The target was 2-C-methyl-D-erythritol 2,4-cyclodiphosphate synthase from Clostridium botulinum: MRIGLGYDVHKLVENRPLIIGGVTIPHDKGLLGHSDADVLVHAIMDALLGAAALGDIGKHFPDSDKNFKNISSLLLLSKVKDLINKEGYKIVNIDCTIIAQKPKMLYHIDAMKKNICKCLKLDNNMLNIKATTEEGLGFTGKEEGISANAICLLD

The starting design was an 86-residue minibinder: GREERVERIFEDLKKEAPEFGLSNILLYAVALFILQLMEDAEDLDVDEQEEKVVETFTDFYKDEKGEKAKKMLQAFIKVIKRAVNQ

Predicted structure:
């Protein structure tokens, strides 16, 4: 059995949609990135790649490759699933935390789980998503960015 | 299908809320959220679906303060009620 850890952060900017876990969330700002900047999906990808000792998202999907510009992060997640399966691993479970002062994530968590579990071919109880604020502290608490952590177990 | 439904909700939001200065990016995200809430409650009868969608949507915006935010929420609720009852 192998564990992996992923962490990602994206800056909140005007004039972009906010996409987390494949869900478009009403908000005045969205996350900046080369892809759709889905911070939760990216954290999960890095956890899976880490557990398989395959490096990180930047190794497999570099920002310099224009084929990945504005691509859905759920599509990239499917590619990561194929990579770890090719190495002979299967996902046992995944636990995640979204760190955001605003907007509230609670109302979108079930939709995020549906999107990610469909992508990874997981039963709903193999993925847990939590959300927390930063109590108004630091860049997440001051609404400058959103971050996410993920941990996974592979077998 | 689903694209046609979200576009109808989006156009209705634009008609109900022109004075609030909301971006098309935001209004489209609101339309997607309304449609998702309707889909999550699709097994309820229409009256229960409407109540559930309105309750969840209102709770999402409960921390937005001020007279403008209150009027904006009421406009969105009108759109929700029309969308559920179609």
């Amino acid at each position: 059995m192998r564990i992996g850890l992923g962490y990602d952060v994206h800056k909140l900017v005007e004039n972009r949609p906010l996409i987390i876990g494949g869900v478009t969330i009403p908000h005045d700002k969205g996350l900046l990135g080369h892809s759709d900047a889905d911070v939760l999906v990216h954290a999960i990808m890095d956890a899976l790649l880490g557990a398989a000792a395959l490096g990180d998202i930047g190794k497999h999907f570099p920002d310099s490759d224009k084929n990945f510009k504005n691509i859905s992060s759920l599509l990239l997640l499917s590619k990561v699933k194929d990579l770890i399966n090719k190495e002979g691993y299967k996902i046992v479970n995944i636990d995640c935390t979204i760190i955001a002062q605003k907007p509230k994530m609670l109302y979108h968590i079930d939709a995020m789980k549906k999107n990610i579990c469909k992508c990874l071919k997981l039963d709903n109880n193999m993925l847990n998503i939590k959300a927390t604020t930063e109590e108004g502290l630091g860049f997440t608490g001051k609404e400058e960015g959103i971050s996410a952590n993920a941990i996974c177990l592979l077998d | 299908g689903r694209e046609e439904r979200v576009e109808r909700i989006f156009e209705d939001l634009k008609k109900e809320a022109p004075e609030f200065g909301l971006s098309n990016i935001l209004l489209y995200a609101v339309a997607l959220f309304i449609l998702q809430l309707m889909e999550d409650a699709e097994d309820l009868d229409v009256d229960e679906q409407e109540e559930k969608v309105v309750e969840t949507f209102t709770d999402f915006y409960k921390d937005e303060k001020g007279e403008k935010a209150k009027k904006m929420l009421q406009a969105f609720i009108k759109v929700i009620k029309r969308a559920v009852n179609q």

The site comprised target loop residues N15 to P17, T24 to D28, P103 and K104, plus helical Y107, H108, A111 and K114. Binder helix 2 ran across it, while helix 3 and the following loop faced the region around target K104 and Y107. All structures and outcomes here are predictions, and none was tested experimentally.

## Step 1: L32M, F60Y, E64R

These swaps left predicted binding essentially unchanged, so the starting design remained the baseline. Binder Y60 gained hydrogen bonds to target H108 and the P26 backbone but gave up some of phenylalanine's packing, perhaps an even trade. M32 still lay against target T24, and R64 only grazed target D28.

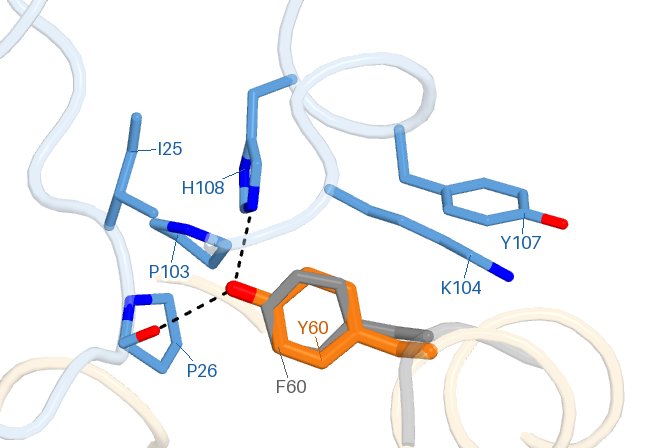
F60Y near target P26, Y107 and H108, with the old side chain gray, the new one orange and target residues blue. These views use one predicted model apiece and draw its polar contacts as dashes; the description keeps to bonds found in a majority of the models.

## Step 2: V30I, L32A, D59F

Computed binding fell sharply with this set, and the binder could not be placed reliably. D59F removed a carboxylate beside its hydrogen-bond partner, target Y107, while L32A shortened the side chain covering target T24. Either could have contributed.

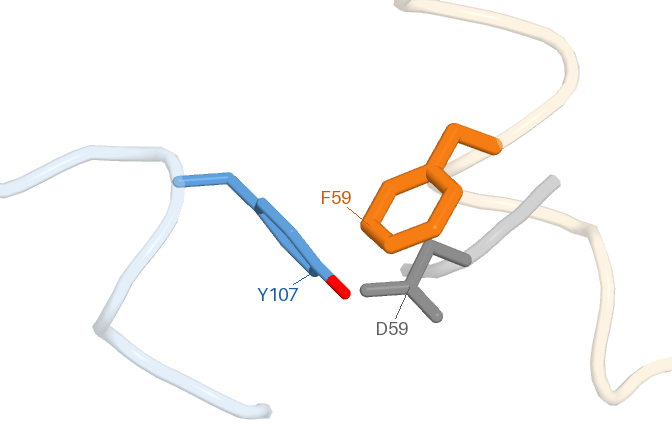
D59F beside target Y107.

## Step 3: L26Y, F60Y, K62S

Predicted binding improved, and all three swaps entered the baseline. Binder K62 had held a positive charge near target K104; serine replaced that likely repulsion with a hydrogen bond. Y60 again hydrogen-bonded to target H108 and the P26 backbone, and Y26 kept leucine's contacts with target P26 and H27. Since the earlier set containing F60Y brought no gain, the other swaps probably mattered.

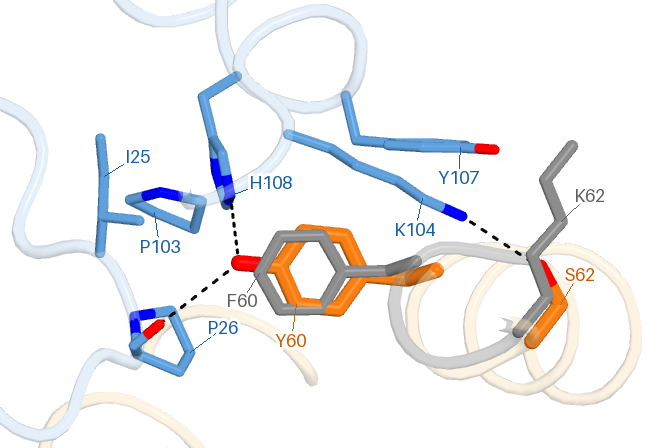
F60Y and K62S near target P26, K104 and H108.

## Step 4: A29W, Y60W, D63Y

The calculation strongly disfavored this trio and gave no dependable binding arrangement. Tryptophan may have been too bulky where binder A29 met target P26. The swaps also removed the Y60 hydroxyl and the D63 charge that had paired with target K104.

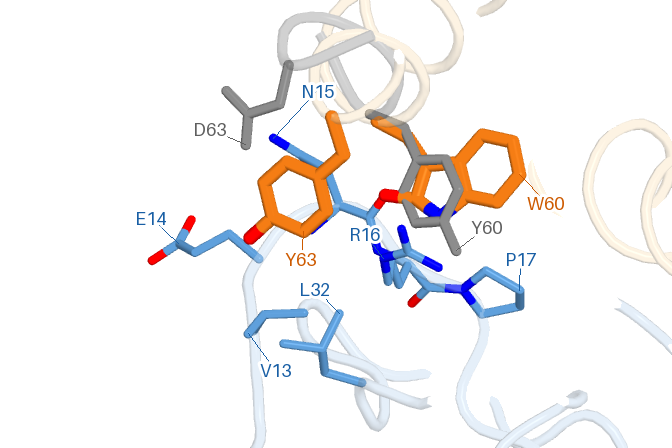
Y60W and D63Y near target V13 to P17, with the old binder laid onto the new pose.

## Step 5: V30W, Q36H, Y60E

Together these swaps were predicted to weaken binding greatly. Binder E60 traded tyrosine's contacts for a hydrogen bond and packing with target H27, bringing its negative charge near target D28, a plausible penalty. W30 and H36 still touched target P26 and A111 respectively, but binder D40 lost a salt bridge to target K114.

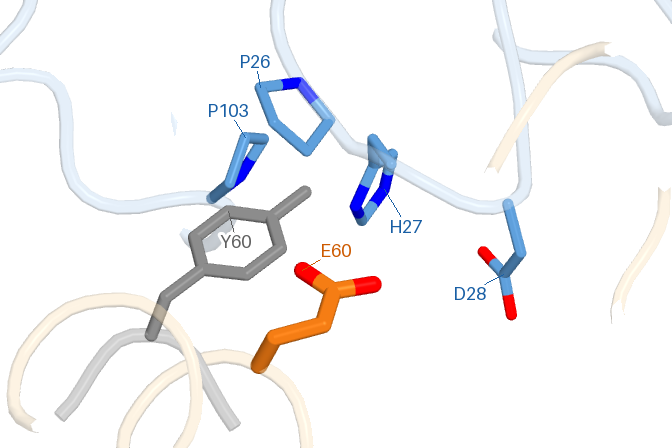
Y60E near target H27 and D28, with the old binder laid onto the new pose.

## Step 6: I25Q, Y26P, Y60H

Predicted binding was much reduced, leaving the binder's placement uncertain. Proline lacks a backbone NH and may have disturbed helix 2, while glutamine put a polar group where binder I25 had rested on target N15, R16 and P17. Histidine also lacks tyrosine's reach.

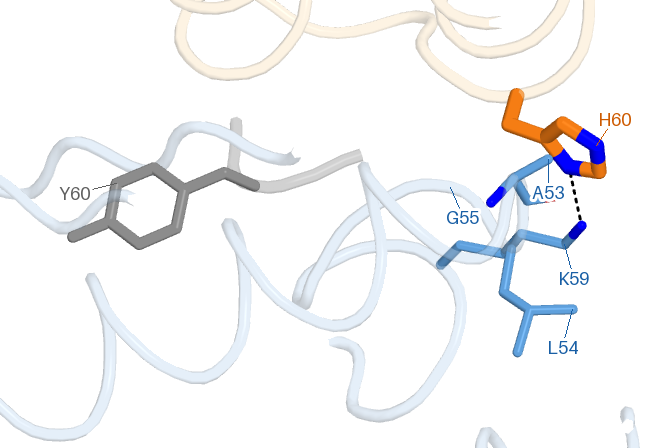
Y60H near target A53, L54, G55 and K59, with the old binder laid onto the new pose.

## Step 7: Y26L, Y60F, A69N

This combination was predicted to be harmful. Binder F60 packed broadly but could not hydrogen-bond to target H108 or the P26 backbone, suggesting that the hydroxyl was useful in this baseline. L26 kept the same partners, N69 made no lasting contact, and binder D40 lost its salt bridge, so the cause was not isolated.

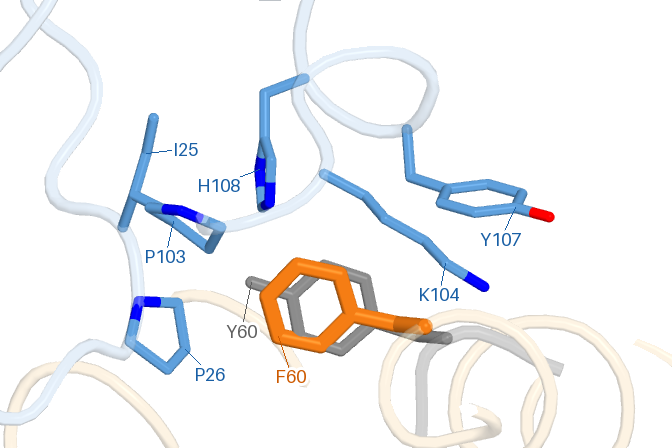
Y60F among target P26, P103, Y107 and H108.

## Step 8: V30I, S62K, E67G

Computed binding went down slightly with these swaps. Restoring binder K62 removed serine's hydrogen bond to target K104, and Y60 lost its bond to the target P26 backbone, which together may explain the dip. I30 stayed against target P26, and position 67 remained out of steady contact.

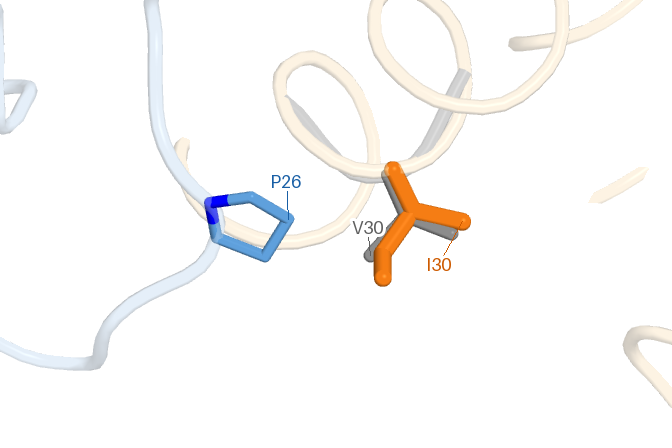
V30I beside target P26.

## Step 9: N24P, T56I, E64R

The calculation favored this set, which became the baseline. Binder I56 offered target Y107 a larger nonpolar surface than threonine had. R64 formed a salt bridge with target D28, and D59 gained one with target K104. P24 had no steady target contact but may have suited its place early in helix 2. No single swap could be credited.

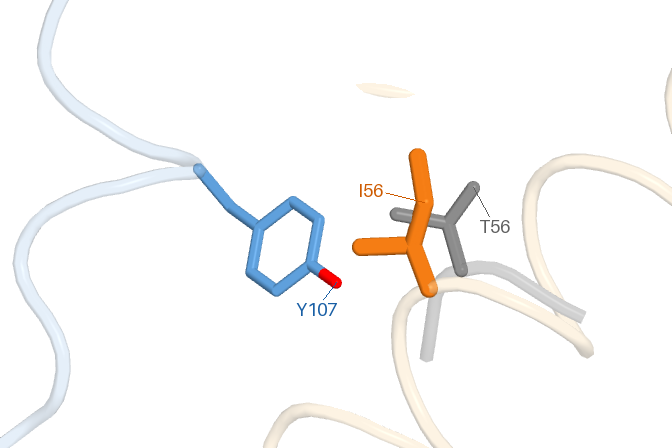
T56I beside target Y107.

## Step 10: L32M, V54I, F57V

These swaps were predicted to be harmless but were not kept. Binder M32 only brushed target T24, and positions 54 and 57 stayed off the interface. R64 lost its salt bridge, while added packing by binder Y26 and Y60 may have compensated.

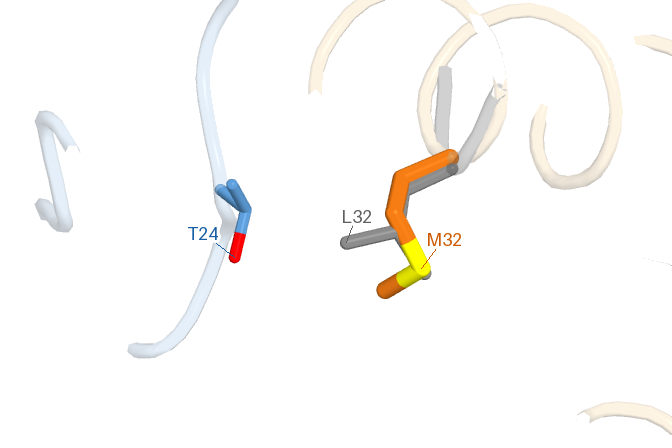
L32M beside target T24.

## Step 11: Y28R, K70E, K71R

Predicted binding improved slightly, and these swaps were carried forward. None of the three binder positions held a steady target contact before or after, so the contacts did not explain the gain.

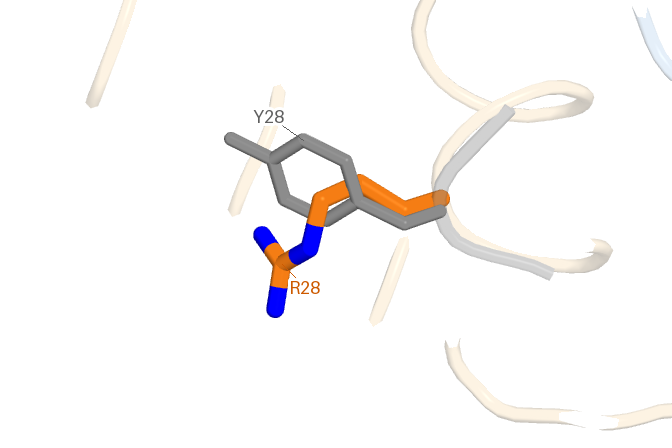
Y28R, with no target residue close enough to draw.

## Step 12: Y26L, I56M, S62K

A large drop in computed binding followed these swaps. Binder K62 again put like charge near target K104, and D59 lost both its salt bridge and backbone hydrogen bond to that lysine. L26 and M56 kept their positions' partners. The set containing S62K in step 8 had cost little, so repulsion alone may not explain this loss.

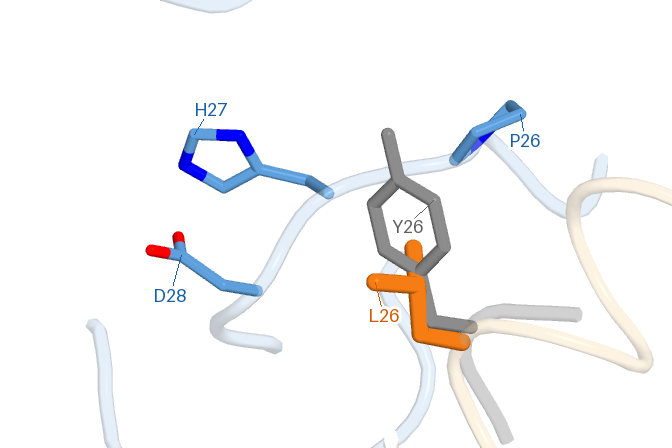
Y26L near target P26, H27 and D28.

## Step 13: D40N, V54I, N85H

With this set, predicted binding was about unchanged, and the baseline stood. Neutral binder N40 lost the salt bridge to target K114, suggesting that this pair was dispensable. Y60 lost its hydrogen bond to target H108 but gained packing against target P103. Positions 54 and 85 stayed off the interface.

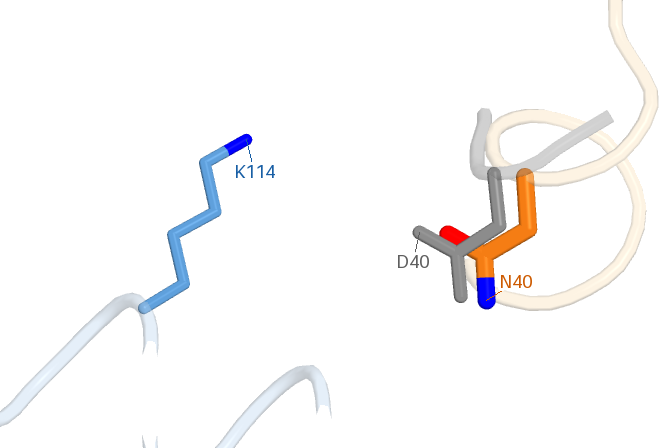
D40N near target K114.

## Step 14: A29Y, L37H, I56L

These swaps were heavily disfavored by the calculation, and no reliable pose emerged. Binder A29 had sat against target T24 and P26, where tyrosine, like tryptophan earlier, may not have fitted. Polar H37 or the altered branching of L56 could also have contributed.

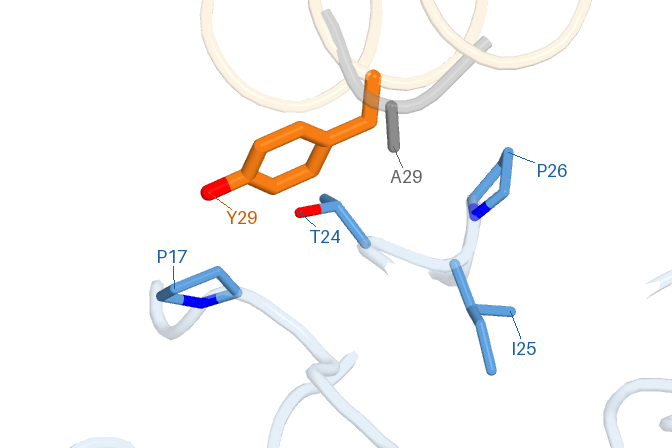
A29Y near target P17, T24, I25 and P26.

## Step 15: Y26M, Y60R, S62E

Binding was predicted to weaken markedly with this trio. Binder R60 kept the hydrogen bond to the target P26 backbone but lost contact with target K104 and H108. E62 found no steady partner despite its complementary charge to target K104. M26 retained tyrosine's contacts, but I56 left target Y107 and D59 lost its bonds to target K104, suggesting a wider disturbance.

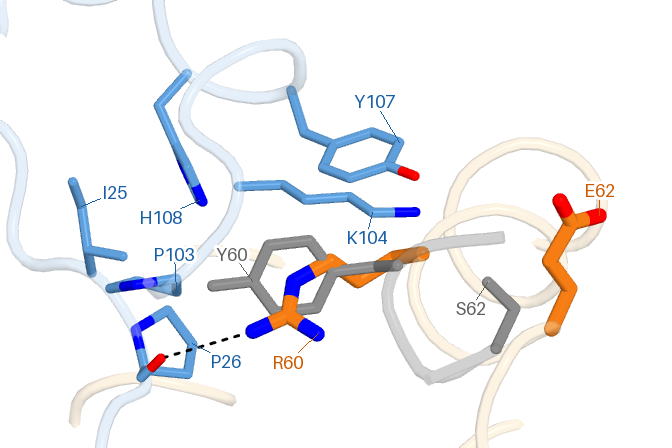
Y60R and S62E near target P26, K104, Y107 and H108.

## The resulting design

The best design came from step 11, combining its swaps with those of steps 3 and 9, and its predicted binding was far better than at the start: GREERVERIFEDLKKEAPEFGLSPIYLRAVALFILQLMEDAEDLDVDEQEEKVVEIFTDYYSDRKGEKAERMLQAFIKVIKRAVNQ

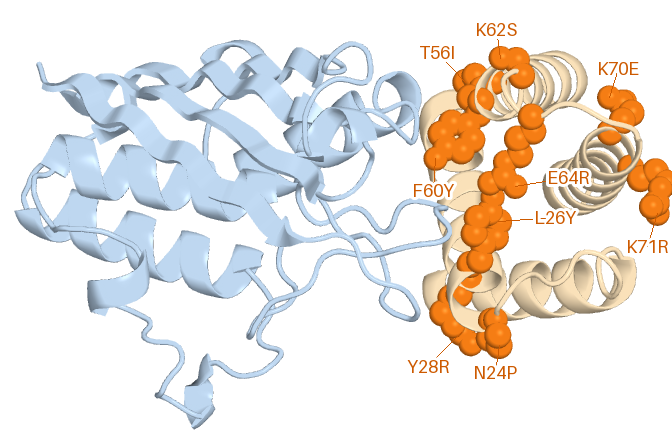
The final complex, with the target pale blue, the binder pale orange and side chains that differ from the start as orange spheres.

The predictions favored a largely nonpolar helix 2 face, with binder I25 against target N15 to P17, and binder Y26, A29, V30, L32 and F33 covering the target's T24 to H27 loop. On helix 3, they favored hydrophobic I56 against target Y107, acidic D59 engaging target K104 and Y107, and Y60 supplying both a ring and a hydroxyl between target P26 and H108. Small, neutral S62 suited target K104, whereas salt bridges from binder positions 40 and 64 appeared optional.

Because swaps always came in groups, the cautions are inferences. The calculations favored avoiding bulky rings at binder position 29, proline at 26, phenylalanine at 59, replacements for tyrosine at 60, and either charge at 62.